# Building a helical minibinder against an archaeal nucleotidyltransferase domain

One aspartate on a strand, flanked by two more acids, gives this site its character. Nucleotidyltransferases typically use such acids to hold the metal ions they need for catalysis. The target here is the nucleotidyltransferase domain-containing protein from a Nanoarchaeales archaeon, and the binder is an 87-residue helical minibinder.

Target sequence: MENLLTKYSKIIEELKTKKQIDSIILFGSYSTNSQKPNSDLDISIIFKPNSTQTQIDNILSYATEEFDLSDFENLPIPLQYKIVTSGTILKNKELINNIKFKIKHQYIDFLPYLKRSAKNRGIPLNIAL

Starting binder sequence: SRRRRRRRMRRLIKLWRKAQQGPDLVSIDEAIEILKAMDVPGDSLYRLVASIFEDVRRRADHDHDDDEDKALLLLALKTAFILFLRQ

This is the structural model for those sequences.
């Protein structure tokens, strides 16, 4: 059985050289070392703010069925929060703390709204941060 | 299976992108189908997401504010992701 981190190591190193990529984050089962033989490799990419859609699409085209690449900024906040809090930083580890702080505040600001909506519908919610 | 779970995540992300573009681009029937596939109908988050999707469906039969529908769909989809990630 093949370890996908080894199989895709050259492609990951090539991605690290791309100027339009600010950070590369490994998440999912490979980040928690809980991968099984049929597990996919999950990677999210933080692009520079001035990246064009063509530049983004070219990078994302490296994906295969088992090598999943996502544009981090297009993901919903709960998934972003999971990725930055439980993921493994493959590029620019020093930039991640500011991003974690931003995403954490956006997630915390979202939860009161969610709780109010549930209360208005008579649905009791107990969500811990 | 992990392949089925990953396909579910990709479908949710696609709905999320459609909701950001406009509420009319989101198929409520597809959203409910994905929600039911999570097989947790007693969960409070499940009930909340289902309630919001039904509200949007009912509003489509009357005069409604597209900005409000968009906000409701984005709320529902964020909540669906919380539910998905807990599994």
């Amino acid at each position: 059985m093949e370890n996908l981190l080894t199989k895709y190591s050259k492609i990951i190193e090539e991605l690290k050289t791309k100027k339009q990529i600010d950070s590369i984050i490994l998440f999912g089962s490979y980040s928690t070392n809980s991968q099984k033989p049929n597990s996919d490799l999950d990677i999210s990419i933080i692009f520079k703010p001035n990246s064009t859609q063509t530049q983004i699409d070219n990078i994302l085209s490296y994906a295969t069925e088992e090598f999943d690449l996502s544009d981090f900024e297009n993901l919903p906040i709960p998934l972003q929060y999971k990725i930055v809090t439980s993921g493994t930083i493959l590029k620019n580890k020093e930039l991640i703390n500011n991003i974690k702080f931003k995403i954490k505040h956006q997630y915390i600001d979202f939860l009161p709204y969610l709780k109010r909506s549930a209360k208005n519908r008579g649905i009791p919610l107990n969500i811990a941060l | 299976s992990r392949r089925r779970r990953r396909r579910r995540m990709r479908r949710l992300i696609k709905l999320w992108r459609k909701a950001q573009q406009g509420p009319d681009l989101v198929s409520i029937d597809e959203a409910i189908e994905i929600l039911k596939a999570m097989d947790v109908p007693g969960d409070s988050l499940y009930r909340l997401v289902a309630s919001i999707f039904e509200d949007v469906r009912r509003r489509a039969d009357h005069d409604h504010d597209d900005d409000e529908d968009k906000a409701l769909l984005l709320l529902a989809l964020k909540t669906a992701f919380i539910l998905f990630l807990r599994q």

The distinctive aspartate is the target's D42, with D40 and D68 close by. In the starting model, R6 on the binder's helix 1 forms salt bridges with all three, and the binder's R10 pairs with D68. Elsewhere the surface is greasier: binder helices 3 and 4 lie against the target's F110, L114, P78 and L79, and against a loop carrying I123, L125 and I127. The target's R121 adds a positive charge, met by the binder's D55. Both the structures and the changes in binding described below are a computer model's predictions; nobody has observed them in an experiment.

## Step 1: L45->Y + L48->V + D55->M

All three edits fall on the binder's helix 3. L45 touches the target's L125 and I127, L48 sits against L114 and A118, and D55 holds a salt bridge with R121. Predicted binding is sharply reduced, so the starting design remains the working design. The model finds no trustworthy placement for this variant, which leaves no new contacts to read. One likely cost is charge: methionine at 55 cannot pair with the target's arginine.

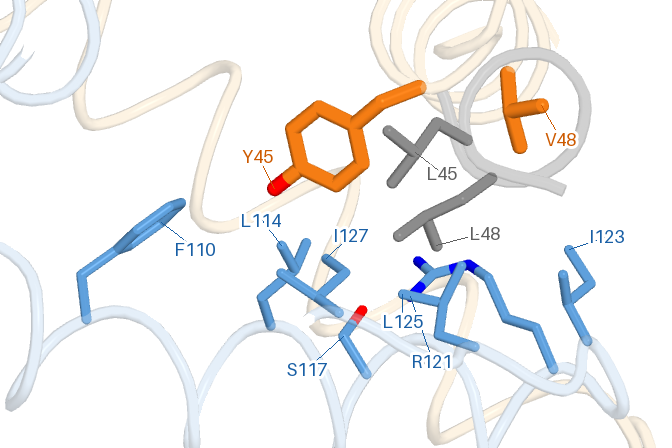
L48->V and L45->Y laid onto the earlier design's pose, near the target's L114, I123, L125 and I127; old side chains are gray, new ones orange, target residues blue. The close-ups each come from a single predicted structure, whose polar contacts are dashed; the discussion ignores those that don't recur across predictions.

## Step 2: R2->T + S44->Y + D55->Y

R2, on helix 1, only grazes the target's S29, S34, N38 and S39. On helix 3, the S44 side chain hydrogen-bonds to the backbone of P124, and D55 again pairs with R121. The combination is predicted to be strongly deleterious, and the working design stands. Once more the variant has no reliable pose. Tyrosine at 55 is neutral, so the salt bridge to R121 is probably lost here too, though the other two edits may share the blame.

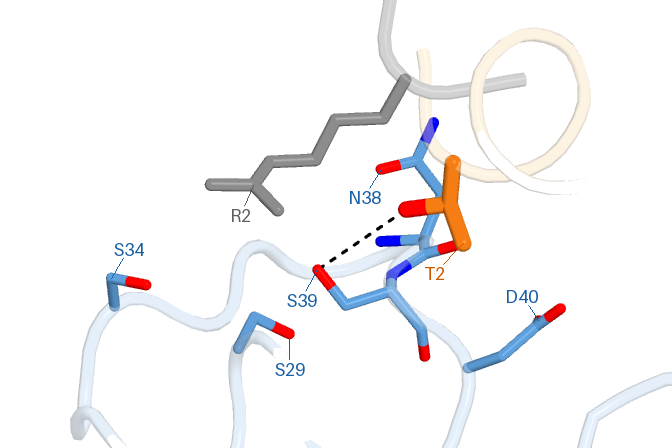
R2->T, with the target's S29, S34, N38, S39 and D40.

## Step 3: R10->W + A71->G + L72->F

R10 on helix 1 forms a salt bridge with the target's D68. On helix 4, A71 lightly meets Y113 and L72 lightly meets R121. The modelled interface deteriorates, and the edits are dropped. W10 still lies against D68, G71 has no lasting contact, and F72 brushes R121 much as leucine did. The plausible weak point is position 10, where an uncharged tryptophan cannot replace arginine's attraction to an acid.

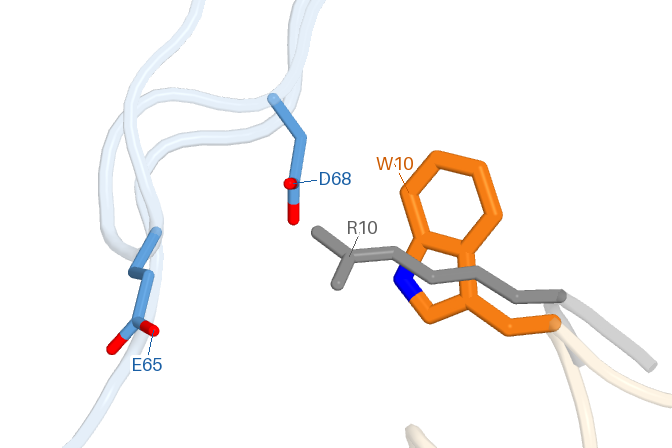
R10->W, beside the target's E65 and D68.

## Step 4: L48->Q + S51->W + T79->L

L48 sits against the target's L114 and A118, the S51 side chain hydrogen-bonds to R121, and T79 on helix 4 rests on L114. The variant underperforms badly in silico, leaving the working design as it was. No dependable pose emerges, so its contacts are unknown. Glutamine at 48 would put a polar group where leucine met nonpolar neighbors, a likely but unisolated contributor.

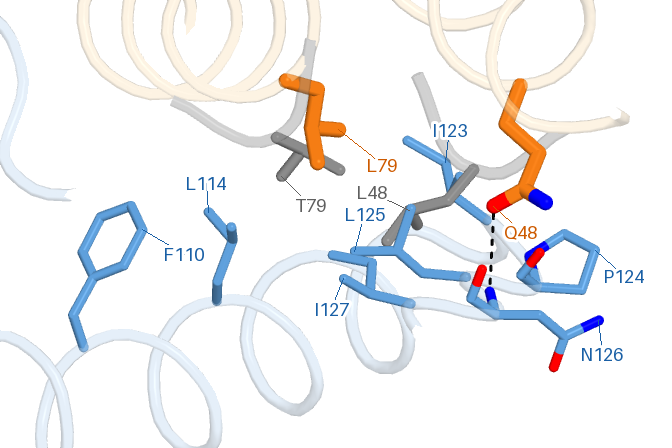
L48->Q and T79->L, with the target's F110, L114, I123 and L125 among the residues drawn.

## Step 5: L45->K + D55->S + L75->E

L45 touches the target's L125 and I127, D55 pairs with R121, and L75 on helix 4 nestles among F110, Y113 and L114. These edits are predicted to be very harmful, and none is kept. The model cannot place the variant with confidence. Two of the edits bring a charge into mostly nonpolar surroundings, which probably carries a penalty, while serine at 55 removes a useful charge.

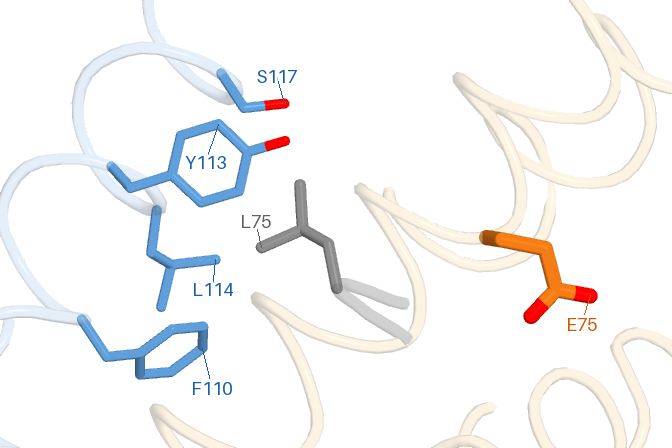
L75->E laid onto the earlier design's pose, near the target's F110, Y113, L114 and S117.

## Step 6: R2->N + A71->M + T79->V

R2 skims the target's S29, S34, N38 and S39; A71 makes slight contact with Y113; T79 rests on L114. Predicted binding is essentially unchanged, and the working design is retained. N2 now reaches only S39, and lightly. M71 still just meets Y113, and V79 keeps its place on L114. Valine is close to threonine in size and its nonpolar side chain suits a leucine, which may be why position 79 accepts it.

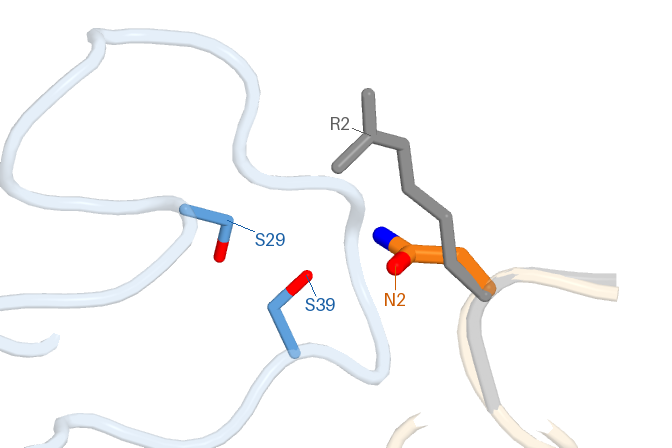
R2->N, with the old binder laid onto the new pose and the target's S29 and S39 drawn.

## Step 7: R6->N + M9->N + L75->Y

R6 forms salt bridges with the target's D40, D42 and D68. M9, also on helix 1, has no steady partner, and L75 contacts F110, Y113 and L114. The modelled interface deteriorates severely, so the working design does not change. There is again no pose to trust. Tyrosine is bulkier and more polar than leucine, a possible problem at 75, but the edits at 6 and 9 cannot be ruled out.

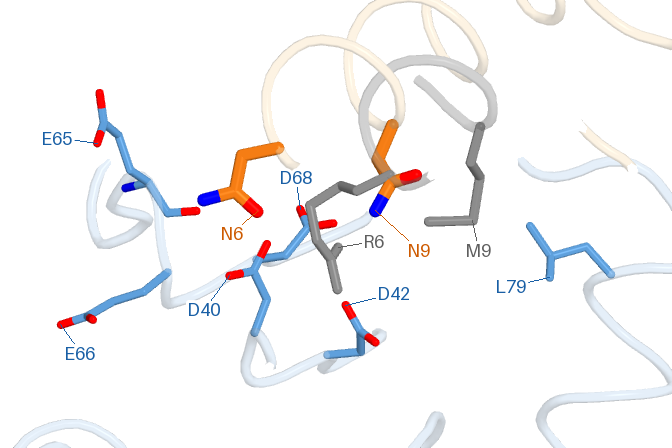
R6->N and M9->N laid onto the earlier design's pose, near the target's D40, D42, D68 and L79.

## Step 8: R2->D + L75->F + K78->Y

R2 has its faint contacts with the target's S29, S34, N38 and S39, L75 meets F110, Y113 and L114, and K78 on helix 4 lies along P78 and F110. The trio is predicted to be harmful and is not carried forward. Yet F75 keeps its partners and adds S117, while Y78 adds I77. Elsewhere the binder's S44 gains L125, L48 gains I123 and R86 gains I127. Only D2 loses its touch on the target. The contacts do not explain this result; more of them does not guarantee better predicted binding.

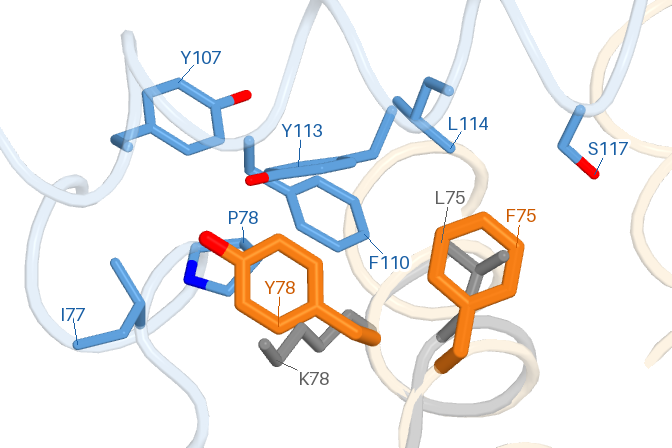
L75->F and K78->Y, with the target's I77, P78, F110, Y113, L114 and S117 among those drawn.

## Step 9: S44->P + D63->G + L75->M

The S44 side chain hydrogen-bonds to the backbone of the target's P124. D63 lies in a binder loop away from the target, and L75 sits among F110, Y113 and L114. This variant outperforms its parent in silico, and all three edits enter the working design. P44 now rests against L125, G63 still touches nothing, and M75 contacts F110 and S117. L48 gains I123, while R6 loses its salt bridge with D68. Proline's nonpolar ring suits the leucine beside it, a reasonable guess at part of the gain.

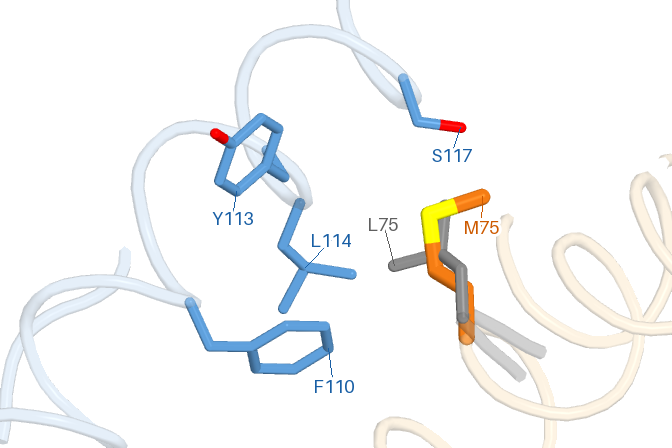
L75->M, with the target's F110, Y113, L114 and S117.

## Step 10: Q20->L + S51->V + L85->F

Q20 on helix 1 just reaches the target's N74. S51 hydrogen-bonds to R121 through both backbone and side chain, and L85 on helix 4 covers P78, L79 and K82. Predicted binding falls steeply, and the edits are discarded. L20 has no steady contact, V51 trades its hydrogen bonds for I123, and F85 keeps L79 and K82. R6 also loses its contact and salt bridge with D40, and R2 moves away from K36. That lost charge pairing may contribute, but nothing shows which edit causes it.

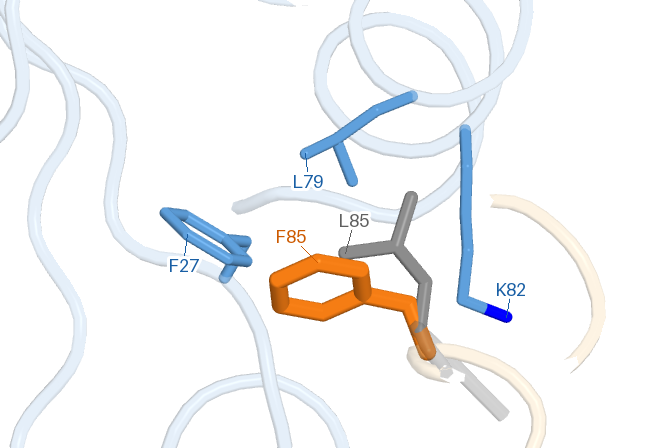
L85->F, with the old binder laid onto the new pose and the target's F27, L79 and K82 drawn.

## Step 11: R47->Y + I52->F + K78->L

On helix 3, R47 lies against the target's I123 and I52 against R121; K78 covers P78 and F110. The set is predicted to be highly deleterious, and the working design persists. Y47 scarcely reaches I123, whereas F52 extends to L114, S117 and R121, and L78 adds P76. R6 regains D68 and P44 gains P124, but L45 loses I127, L48 loses S117, and W16 loses its hydrogen bond to the backbone of N74. That lost polar contact is one candidate cause.

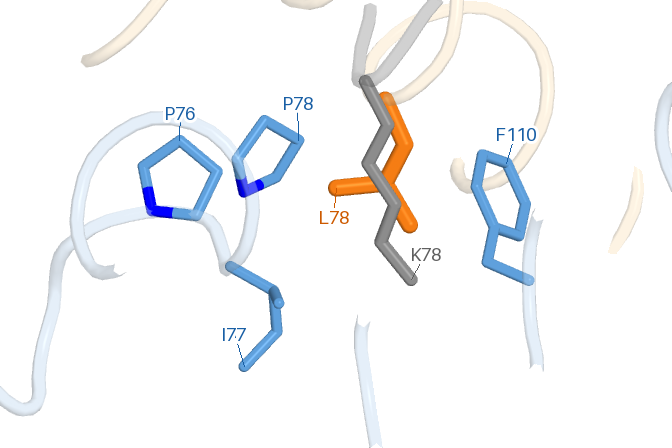
K78->L, with the target's P76, I77, P78 and F110.

## Step 12: R47->Y + D55->E + K78->L

R47 and K78 start from the same contacts as before, with the target's I123 and with P78 and F110, while D55 pairs with R121. The modelled interface is much worse, and nothing is adopted. E55 preserves the salt bridge, Y47 again barely meets I123, and L78 again adds P76. R6 recovers D68, but W16 loses its hydrogen bond to N74 and I13 loses L79. The two edits shared with the previous step come with the same large drop, so that pair is suspect; neither member can be singled out.

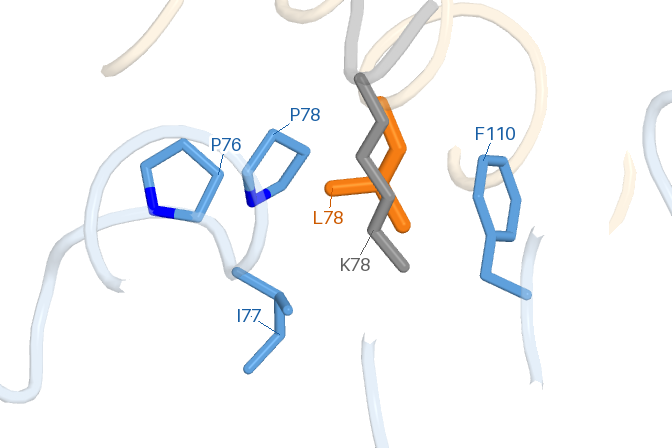
K78->L in this variant, with the target's P76, I77, P78 and F110.

## Step 13: D55->E + M75->L + K78->R

D55 pairs with the target's R121, M75 touches F110 and S117, and K78 lies on P78 and F110. In silico, the variant underperforms the working design, which is kept. E55 and R78 hold their old partners, and L75 returns to F110, Y113 and L114. R6 regains D68 and R2 moves away from K36, but L48 loses both S117 and I123. Less nonpolar contact around L48 may account for some of the decline.

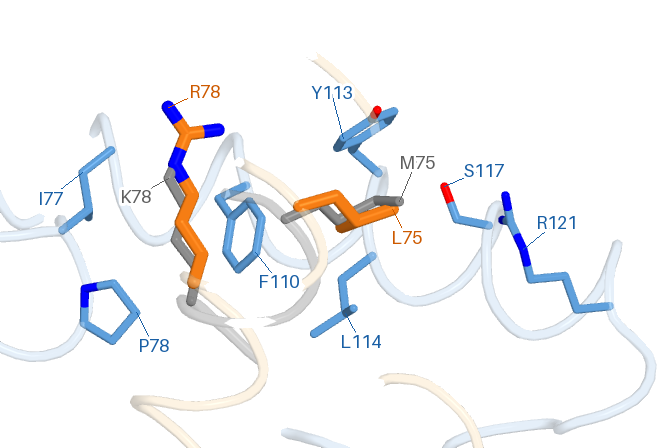
M75->L and K78->R, with the target's P78, F110, Y113, L114 and S117 among those drawn.

## Step 14: R17->M + L45->I + F81->W

R17 on helix 1 faintly touches the target's S70, L45 meets L125 and I127, and F81 on helix 4 covers P76, P78 and L79. Predicted binding is reduced, and the edits are set aside. M17 shifts its slight contact to N74, and W81 keeps all three partners. I45 now only skims L125 and I127, even though R6 gains D68 and M75 gains L114. The looser nonpolar contact at 45 is the likeliest visible cost, though not a proven one.

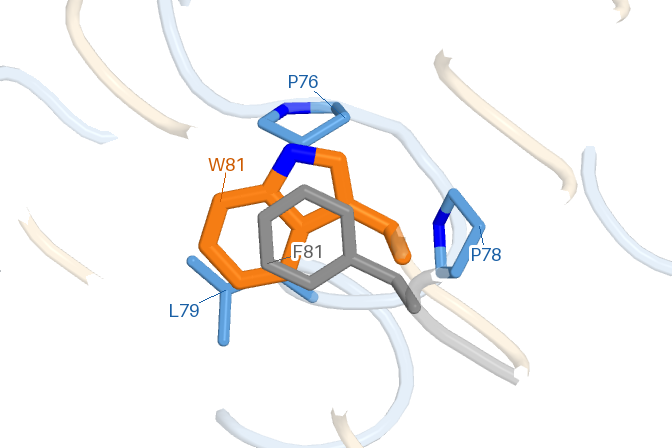
F81->W, with the target's P76, P78 and L79.

## Step 15: I52->N + A60->I + M75->L

I52 rests on the target's R121, A60 on helix 3 faces no target residue, and M75 touches F110 and S117. The edits are predicted to be harmful, and the working design holds. N52 forms a hydrogen bond with R121, I60 still makes no contact, and L75 meets F110 and Y113. As in step 13, returning leucine to 75 gives up S117 and accompanies a drop. Methionine's longer side chain may suit this spot better, though both tests carried other edits.

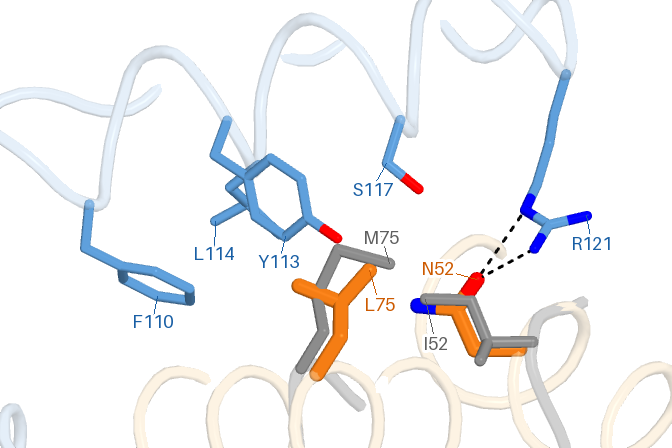
M75->L and I52->N, with the target's F110, Y113, L114, S117 and R121.

## Step 16: R2->Y + R3->N + S51->I

In the working design R2 lies against the target's K36 despite their like charges, R3 contacts N38, and S51 hydrogen-bonds to R121 through backbone and side chain. The combination is predicted to be neutral, and the working design is not replaced. Y2 stays on K36, N3 barely reaches N38, and I51 swaps its hydrogen bonds for I123. M75 gains L114 while L48 loses S117. Removing the like charge near K36 may offset losses elsewhere.

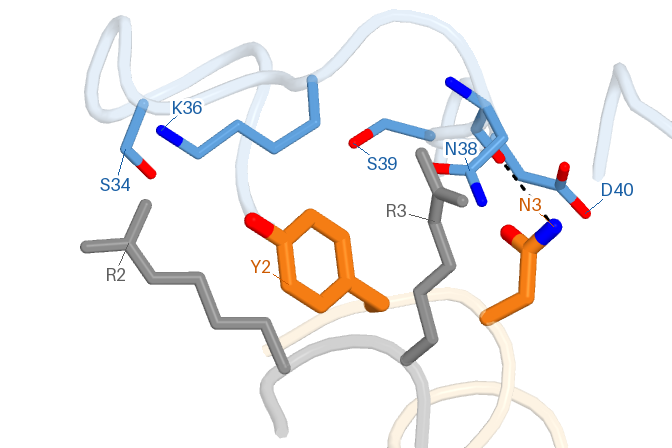
R2->Y and R3->N, with the target's S34, K36, N38, S39 and D40.

## Step 17: R6->H + L48->S + I82->Y

R6 pairs with the target's D40. L48 is surrounded by L114, S117, A118 and I123, and I82 on helix 4 touches P78, Y107 and F110. Predicted binding is greatly reduced, and no edit is retained. The whole binder shifts. H6 moves to G28 and S29, S48 touches L125 and hydrogen-bonds to the backbone of N126, and Y82 meets F110 and L111. R10 gains D42 and D68, but P44 loses L125 and R47 loses I123. Serine is probably too small and polar to replace leucine at 48.

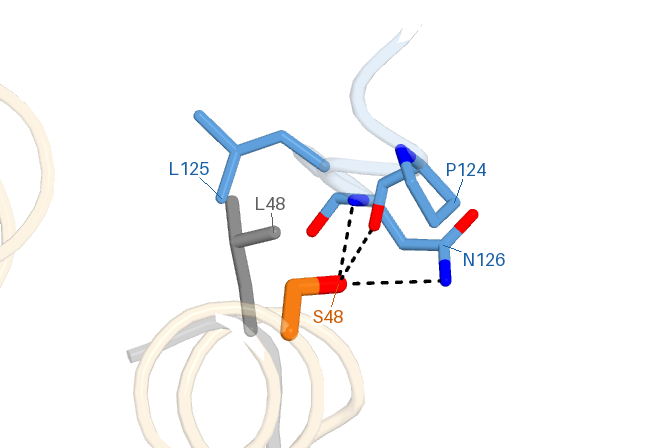
L48->S, with the old binder laid onto the new pose and the target's P124, L125 and N126 drawn.

## Step 18: R6->Q + T79->A + L85->F

R6 pairs with the target's D40, T79 rests on L114, and L85 covers P78, L79 and K82. The modelled interface improves, and all three edits join the working design. Q6 hydrogen-bonds to D42 and to the backbone of S29, A79 stays on L114, and F85 keeps L79 and K82. M9 gains F27, R10 gains D40 and M75 gains L114. Glutamine's polar side chain appears able to replace a salt bridge with hydrogen bonds, though the credit belongs to the set.

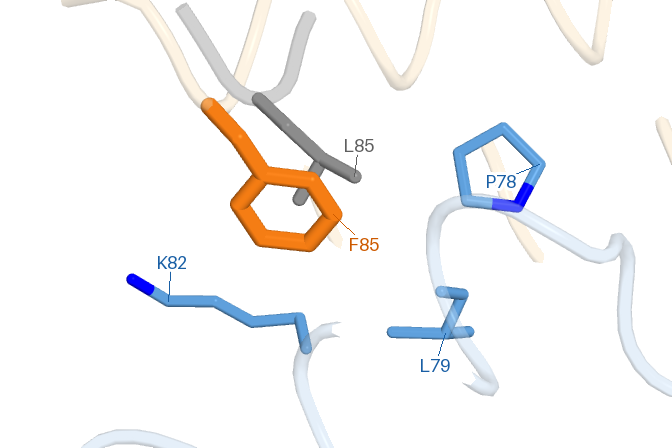
L85->F, with the target's P78, L79 and K82.

## Step 19: L48->M + I82->S + F85->Y

L48 contacts the target's L114, S117, A118 and I123, I82 lies against P78, Y107 and I127, and F85 covers L79 and K82. The variant is predicted to be severely harmful, and the working design is unchanged. No reliable pose is available. Serine at 82 would sacrifice much of isoleucine's nonpolar surface, a likely part of the loss.

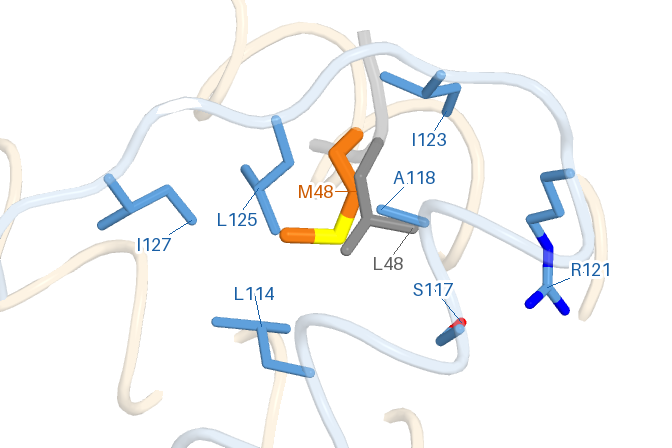
L48->M, with the target's L114, S117, A118, I123, L125 and I127 among those drawn.

## The best design

The best design overall is the one from step 18. It differs from the start by R6->Q, S44->P, D63->G, L75->M, T79->A and L85->F, and its predicted binding is far better.

Final binder sequence: SRRRRQRRMRRLIKLWRKAQQGPDLVSIDEAIEILKAMDVPGDPLYRLVASIFEDVRRRADHGHDDDEDKALLLMALKAAFILFFRQ

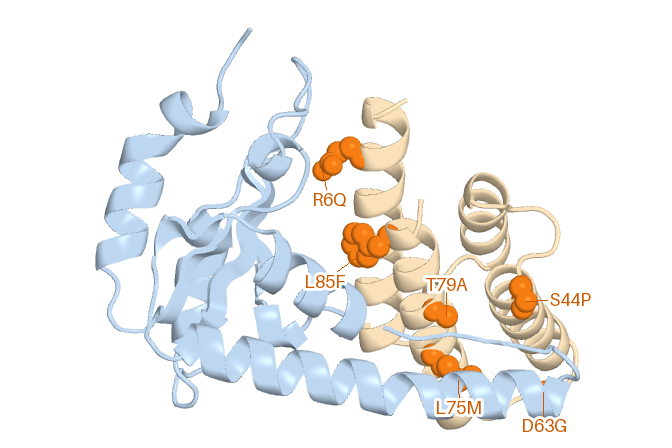
The whole final complex, with the target pale blue, the binder pale orange and the side chains that differ from the start shown as orange spheres.

## What this target wants from a binder

The predictions favor a nonpolar core on binder helices 3 and 4. Leucine at 48 meets the target's L114, A118 and I123, and every replacement tried there accompanies a large loss. Leucine at 45 serves L125 and I127; tyrosine, lysine and isoleucine all appear in weaker variants. Position 75 seems to prefer methionine, while I82, F81 and F85 cover the surface around P78 and L79. At 79, a small side chain such as alanine or valine is enough to meet L114.

Charge matters at the edges. An acid at 55 answers the target's R121, and each neutral substitute coincides with a sharp drop. Glutamate keeps the salt bridge but has appeared only in weaker sets, so aspartate is the safer choice. Facing D40, D42 and D68, arginine at 10 and a hydrogen-bonding glutamine at 6 make a favorable pair, whereas asparagine or histidine at 6 came with large losses. K78 and R47 are also best left alone, since every set that changed either one fared worse.

Position 2 is more forgiving: asparagine and tyrosine occur in neutral sets, though aspartate and threonine occur in poorer ones. What to avoid is polar or charged groups in the nonpolar core, and the assumption that added contacts mean stronger predicted binding. Because edits were always tested in threes, these are preferences to test, not settled rules.